A methionine on one of the target's helices, with a glutamine beside it, marks the site explored here, which extends across neighbouring loops carrying leucine, isoleucine and small polar residues. The target is a STAS/SEC14 domain-containing protein from Fulvivirga, and the binder is an 88-residue helical minibinder. All structures and outcomes below are computed by a model, and none has been tested at the bench.

Target sequence: MRLFSHEKLTISVEETQGLKYIKEEWSGILTSTIFHKLIYQSLDIYKKELKALKGKNDHFLLLADVSKLELISSKDIEWLTDEINPKYEELGFTKQAVIVPKSQMAQTTVAEYEGQTGGFDTKMFTDELAAKRWFLSLKNEE

Starting binder: GLEAMYERFMAMLEEMLAAANGPPREVAAMVERLFAYALEVLERIEELKLTDPELGERMHRAVIKALREGDELYKIDMQKIQEMEENQ

In silico complex, binder last:
Amino acid sequence: MRLFSHEKLTISVEETQGLKYIKEEWSGILTSTIFHKLIYQSLDIYKKELKALKGKNDHFLLLADVSKLELISSKDIEWLTDEINPKYEELGFTKQAVIVPKSQMAQTTVAEYEGQTGGFDTKMFTDELAAKRWFLSLKNEE
Amino acid sequence: GLEAMYERFMAMLEEMLAAANGPPREVAAMVERLFAYALEVLERIEELKLTDPELGERMHRAVIKALREGDELYKIDMQKIQEMEENQ
Repeated sequence: MRLFSHEKLTISVEETQGLKYIKEEWSGILTSTIFHKLIYQSLDIYKKELKALKGKNDHFLLLADVSKLELISSKDIEWLTDEINPKYEELGFTKQAVIVPKSQMAQTTVAEYEGQTGGFDTKMFTDELAAKRWFLSLKNEE
Repeated sequence: GLEAMYERFMAMLEEMLAAANGPPREVAAMVERLFAYALEVLERIEELKLTDPELGERMHRAVIKALREGDELYKIDMQKIQEMEENQ
């Protein structure tokens, strides 16, 4: 089910073997103005929608597909970590799978994000199938 | 202003290309600085497009082309850095 559509970002509810997760697809070059705007729009969507989507699990699962991301600044990665990750945690997100960018210039910056977790556990994957297997493994741990 | 920022960006590109065969860590660092500055220039180019769309699009394409050249160098030099570390 699509929740949001923009040139640089789509957000949808996806499902794998009965397990629901949020999928974000980011693409292109993200200047700070556009990135901040889209992040705050996503937060507004999640505030309205995620309670209905949460179900029995205490985990919201996020798949951030940044395979088509071309460039984002290190300053915006720091901003995301410092200002936005606490807001995601407050909404109930606990796990994030990131599909790494194909662009080398984006890969290095996105790698800085890994391991900055508080309560928002993030892992990097080269493909979506591996990320889904990780999500399914969390189901077995309940 | 944007004209001065754009001229600086193009000077950074020329320096990067002139030094492209240099030590991989130094070239990679030059490319990273180019990438960071390009995002600032692109912010201003987006503002320019509101008042002069033809010039804005021309400048945007030039910055994108430069970023692609930088990305190709970055791939090469990051691979060289990785190989150097594996040989330690």

Every replacement is in the binder, and each step starts from the best design so far and is compared with it.

## Step 1: Y6V

Binder Y6, on helix 1, makes no lasting contact with the target. What does shrinking it to valine do?

Prediction: The ranking hardly moves, and the starting design stays. V6 is also out of contact, which probably explains the indifference, although binder E43 loses a hydrogen bond to the backbone of target S32.

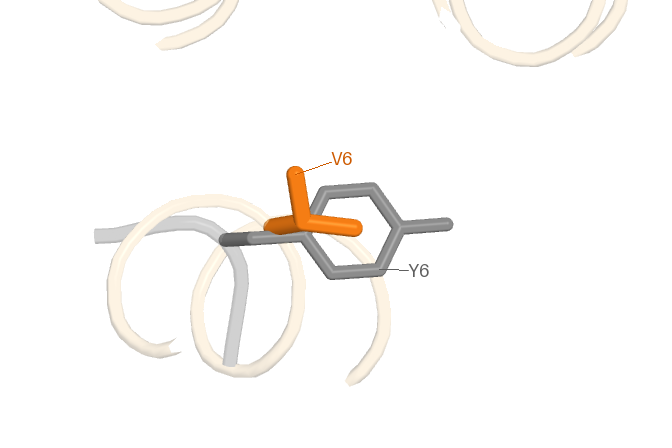
Y6V, with the old side chain gray and the new one orange; target residues, blue in the close-ups, are too distant to appear here. In every panel, a dashed line is a polar contact in that particular model; a bond that most other predictions lack is treated as absent in the text.

## Step 2: L39F/E46D

On helix 2, binder L39 lies against target L71, I72 and S73, while E46 has no regular partner. How do a larger hydrophobe and a shorter acid fare together?

Prediction: The pair ranks worse and is dropped. The model cannot place the binder reliably. A ring may crowd the loop that leucine fits, but E46D could contribute.

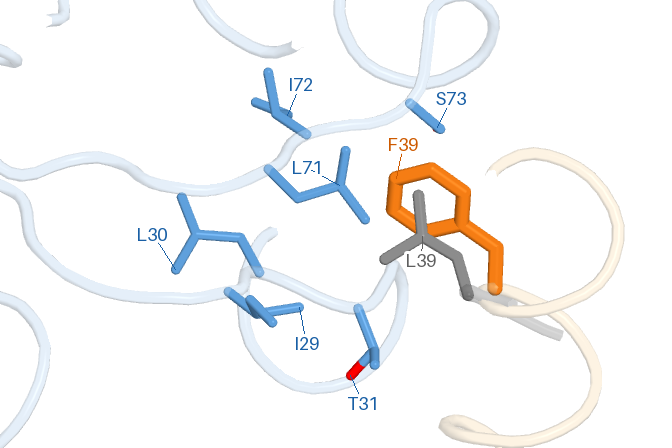
L39F beside target I29 to T31 and L71 to S73.

## Step 3: F35L/E43Q/Y74H

Binder F35, on helix 2, covers target L71 and M105. E43 touches target T31 and hydrogen-bonds to T33 and the backbone of S32 and T33. Y74, on helix 3, meets target Q104 and M105 and hydrogen-bonds to T108. What if all three change?

Prediction: The calculation strongly disfavors the combination, which is discarded. No dependable binding arrangement emerges, and the loss cannot be assigned to any one replacement.

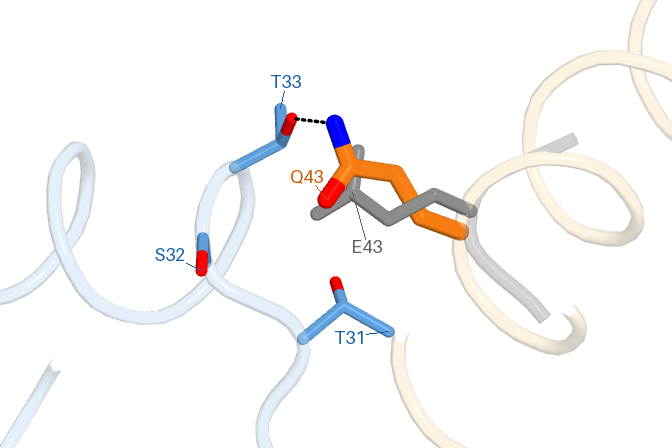
E43Q with target T31, S32 and T33.

## Step 4: E43R

Binder E43 accepts hydrogen bonds around target S32 and T33. What happens with a long, positive side chain there?

Prediction: E43R comes out behind, so glutamate stays. Arginine still touches target T31 but loses the hydrogen bonds, and new ones from binder E46 to target T31 and binder D71 to target S103 do not compensate. Backbone NH groups at the start of a helix, as here, welcome a carboxylate, and arginine probably cannot serve because it is itself a donor.

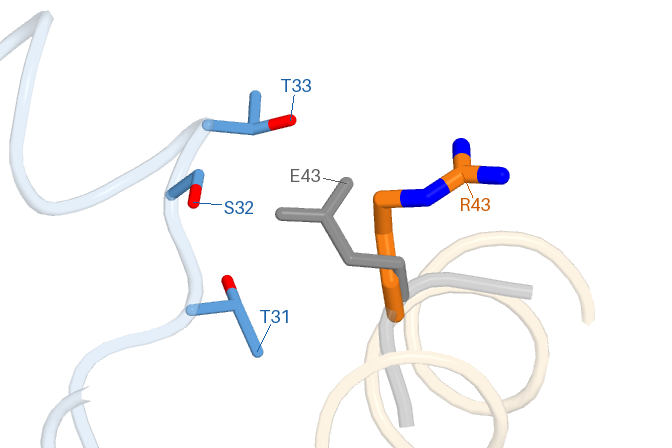
E43R near target T31, S32 and T33.

## Step 5: F35R

Binder F35 rests on target L71 and M105. How does arginine do in its place?

Prediction: F35R is predicted to destabilize the complex greatly and is set aside. The binder's placement becomes uncertain, probably because a charge is costly to bury between nonpolar side chains.

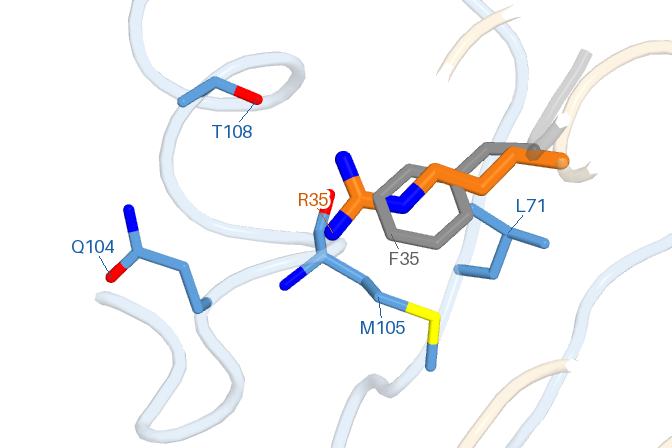
F35R with target L71, Q104, M105 and T108.

## Step 6: F35L

What if the same ring, against target L71 and M105, becomes leucine?

Prediction: The two designs rank about level, and F35 stays. Leucine reaches both target residues, while binder E32 takes over from binder D71 in packing against M105. The patch apparently does not require an aromatic ring.

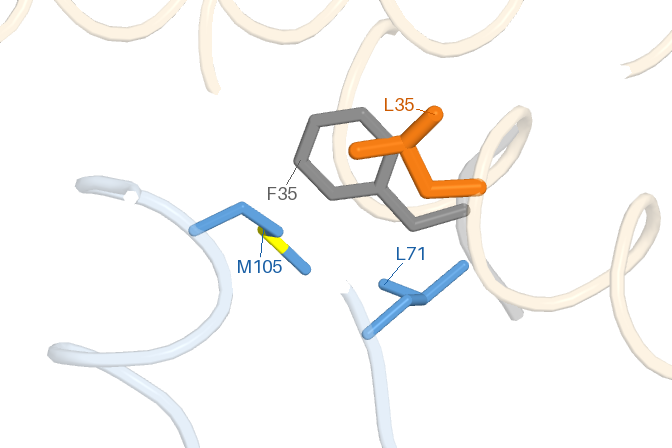
F35L against target L71 and M105.

## Step 7: F35H/R68Y/K75M

Along with binder F35 on target L71 and M105, this step changes two helix 3 residues: R68, which has no stable contact, and K75, which leans on target Q104. What follows from a more polar ring and two fewer positive charges?

Prediction: The trio ranks better and becomes the best design so far. H35 keeps the phenylalanine's partners, Y68 grazes target E70, and M75 only brushes Q104. Binder V31 and E32 now reach target M105, as D71 stops packing there. Broader cover of that methionine may help, but no single replacement can be credited.

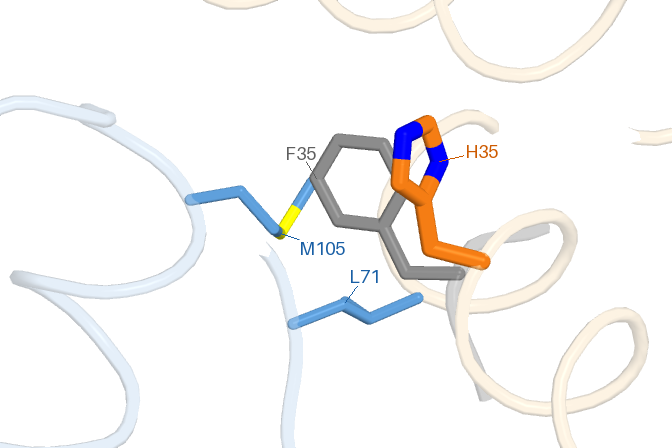
F35H between target L71 and M105.

## Step 8: Y68R

Binder Y68 only skims target E70. What does restoring arginine do?

Prediction: Y68R comes out ahead and is carried forward with H35 and M75. R68 has no persistent contact, while binder E43 now hydrogen-bonds to target T31. A positive charge near target E70 may be useful, though the contacts do not establish this. The previous gain evidently did not need the tyrosine.

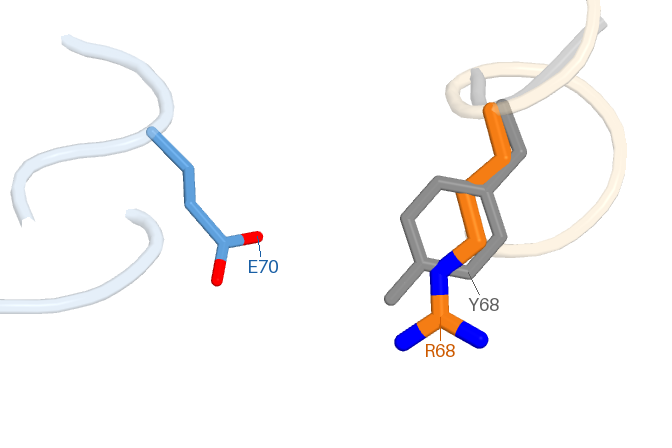
Y68R near target E70.

## Step 9: H35F/K49M/M75A

Binder H35 sits on target L71 and M105, K49 on helix 2 has no steady partner, and M75 lightly touches target Q104. How do three nonpolar replacements fare?

Prediction: The set is disfavored by the calculation and is not kept. F35 meets the same partners, A75 packs against Q104, and M49 stays clear. Binder V31 and E32 leave target M105, a possible cost, though contacts such as binder I64 with target I29 appear.

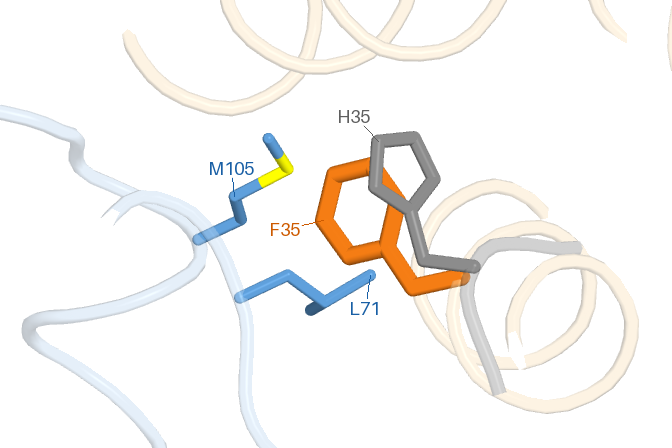
H35F with target L71 and M105.

## Step 10: E32F/H35E/E43A

On helix 2, binder E32 touches target M105, H35 covers L71 and M105, and E43 hydrogen-bonds along target T31 to T33. What comes of redistributing the acids?

Prediction: This design falls far behind and is abandoned, with no trustworthy placement on the target. A charge on the nonpolar patch and the loss of E43's carboxylate are both plausible causes, and E32F cannot be judged separately.

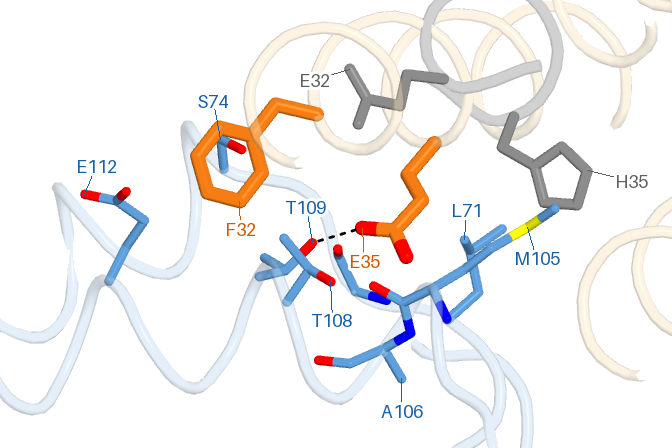
H35E and E32F amid target residues including L71, M105, T108 and E112.

## Step 11: E32L/L42F

Binder E32 contacts target M105, and L42, also on helix 2, grazes target I29 and T31. What does extra hydrophobic surface do here?

Prediction: The pair ranks much worse and is dropped. F42 settles against target I29 and L71, but L32 leaves M105 and merely brushes target S74, T108, T109 and E112. Binder E43 also loses its hydrogen bond to target T31, so the new packing may disturb the fit elsewhere.

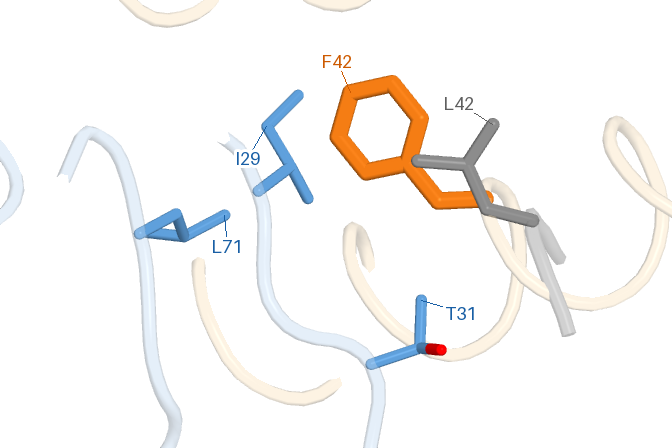
L42F beside target I29, T31 and L71.

## Step 12: H35F/M84E

Binder H35 lies on target L71 and M105, whereas M84, late in helix 3, has no regular target contact. What happens with phenylalanine at one and an acid at the other?

Prediction: The calculation disfavors this by a wide margin, and neither replacement is retained. F35 keeps both partners and E84 gains none. Binder V31 leaves target M105 while helix 3 gains contacts, which hardly explains so large a drop.

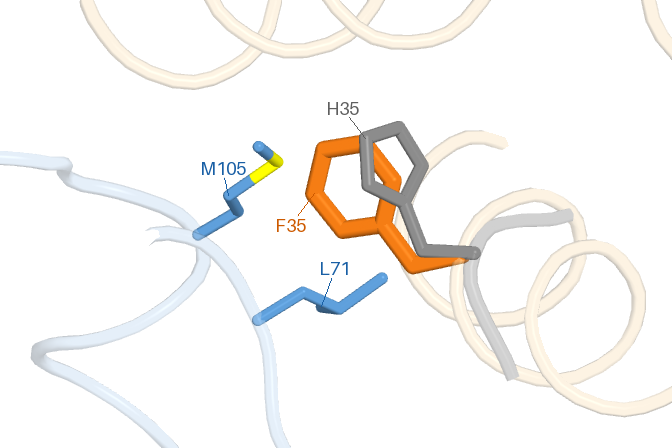
H35F next to target L71 and M105.

## Step 13: H35V/I64F/Y74L

Binder H35 spans target L71 and M105, I64 on helix 3 skims target I29, and Y74 lies along Q104, M105 and T108, hydrogen-bonding to the last. How does the complex take two smaller side chains and one larger?

Prediction: The changes are predicted to destabilize it markedly and are discarded. The binder shifts, and F64 reaches target I29 and E70, but V35 retains only L71 and L74 only Q104. Both have let go of M105, which suggests that they lack the reach, although F64 may also drive the shift.

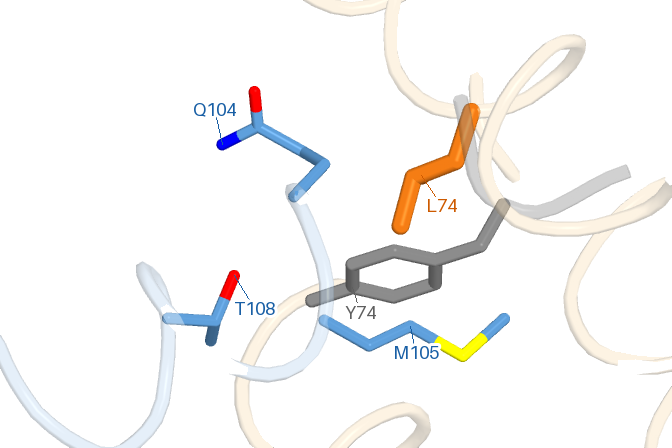
Y74L with target Q104, M105 and T108.

## Step 14: H35L/L67V

Binder H35 contacts target L71 and M105, and L67 on helix 3 just reaches target I29 and L71. What do leucine and valine make of these positions?

Prediction: The pair is favored and becomes the best design so far. L35 keeps both partners, V67 sits more firmly on I29 and L71, and binder I64 joins it on I29. Binder D71 gains a hydrogen bond to target S103, while those from E43 to target T31 and Y74 to target T108 disappear. The smaller valine may let helix 3 settle closer, though it is not tested alone.

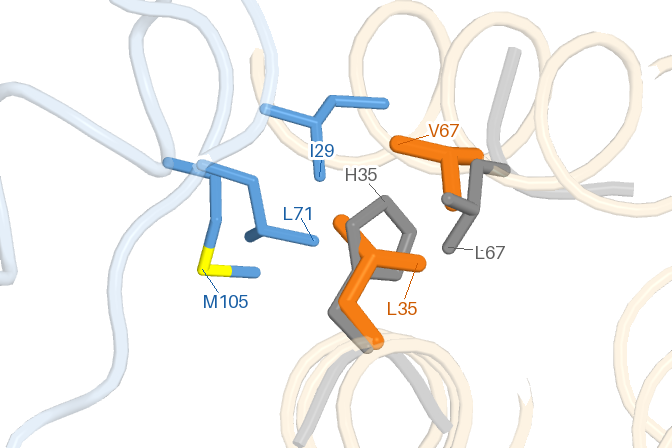
H35L and L67V around target I29, L71 and M105.

## Step 15: L39F/E43Y/D71N

Binder L39 meets target T31 and L71 to S73, E43 hydrogen-bonds at target S32 and T33, and D71 on helix 3 hydrogen-bonds to target S103 and the backbone of M105. What if two rings and an amide replace them?

Prediction: The design ranks far worse and is not kept. The model finds no convincing way to seat it. Removing carboxylates that face helix starts is a likely cost, and F39 may add crowding.

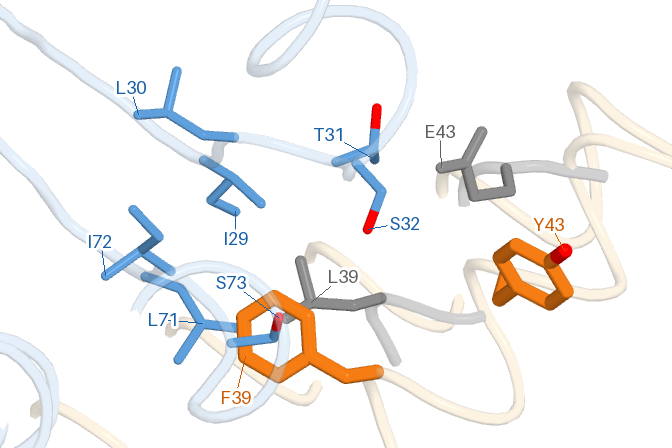
L39F and E43Y near target I29 to S32 and L71 to S73.

## Step 16: V31N/M75A/M78L

Binder V31 lightly touches target M105, while M75 and M78 on helix 3 rest against target Q104. How much do these side chains matter?

Prediction: The calculation finds little difference, so the best design so far stands. N31 packs against M105, and A75 and L78 still meet Q104, suggesting a tolerant edge of the interface.

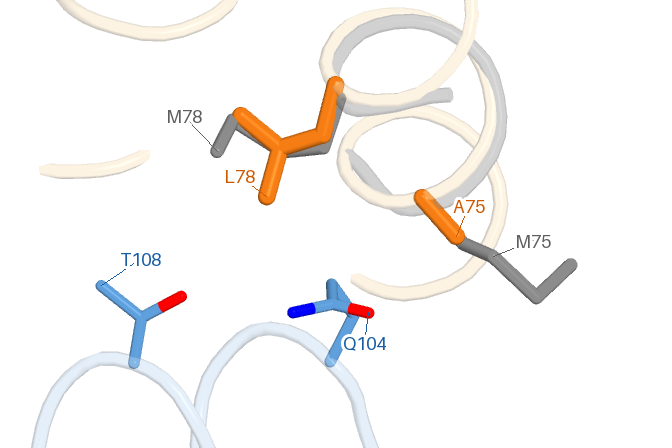
M78L and M75A beside target Q104 and T108.

## What the target wants

The best design overall comes from step 14 and differs from the start by F35L/L67V/K75M. It ranks far better than the starting design, and its interface is predicted with confidence.

Final binder: GLEAMYERFMAMLEEMLAAANGPPREVAAMVERLLAYALEVLERIEELKLTDPELGERMHRAVIKAVREGDELYMIDMQKIQEMEENQ

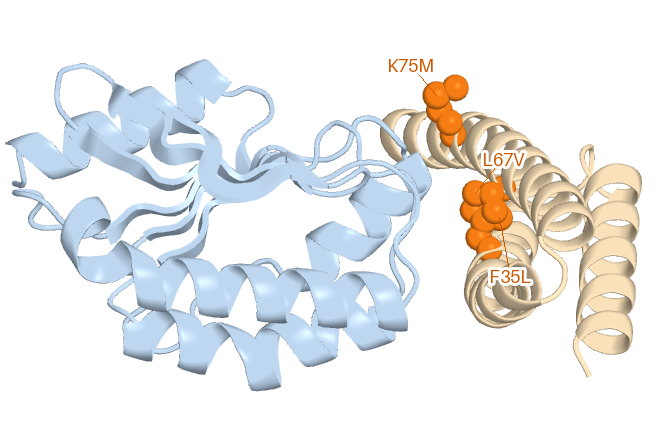
The final complex, with the target pale blue, the binder pale orange and side chains that differ from the start as orange spheres.

The predictions favor uncharged packing across target I29, L71 and M105. Binder position 35 accepts leucine, phenylalanine or histidine depending on its neighbours, and the best design surrounds L35 with E32, L39, I64, V67 and Y74. Target T31 to T33 calls for glutamate at binder position 43, since every design without it ranks worse. Binder D71 supplies a similar carboxylate at target S103 and M105, though it is never changed alone. Arginine is preferred to tyrosine at position 68 and forms a salt bridge with target E70 in the final model. Positions 6, 31, 75 and 78 appear more forgiving.

The calculation most clearly argues against arginine at binder positions 35 and 43. Phenylalanine at 39, 42 or 64, an acid or valine at 35, and smaller residues at 74 also call for caution, but that evidence comes only from combined replacements.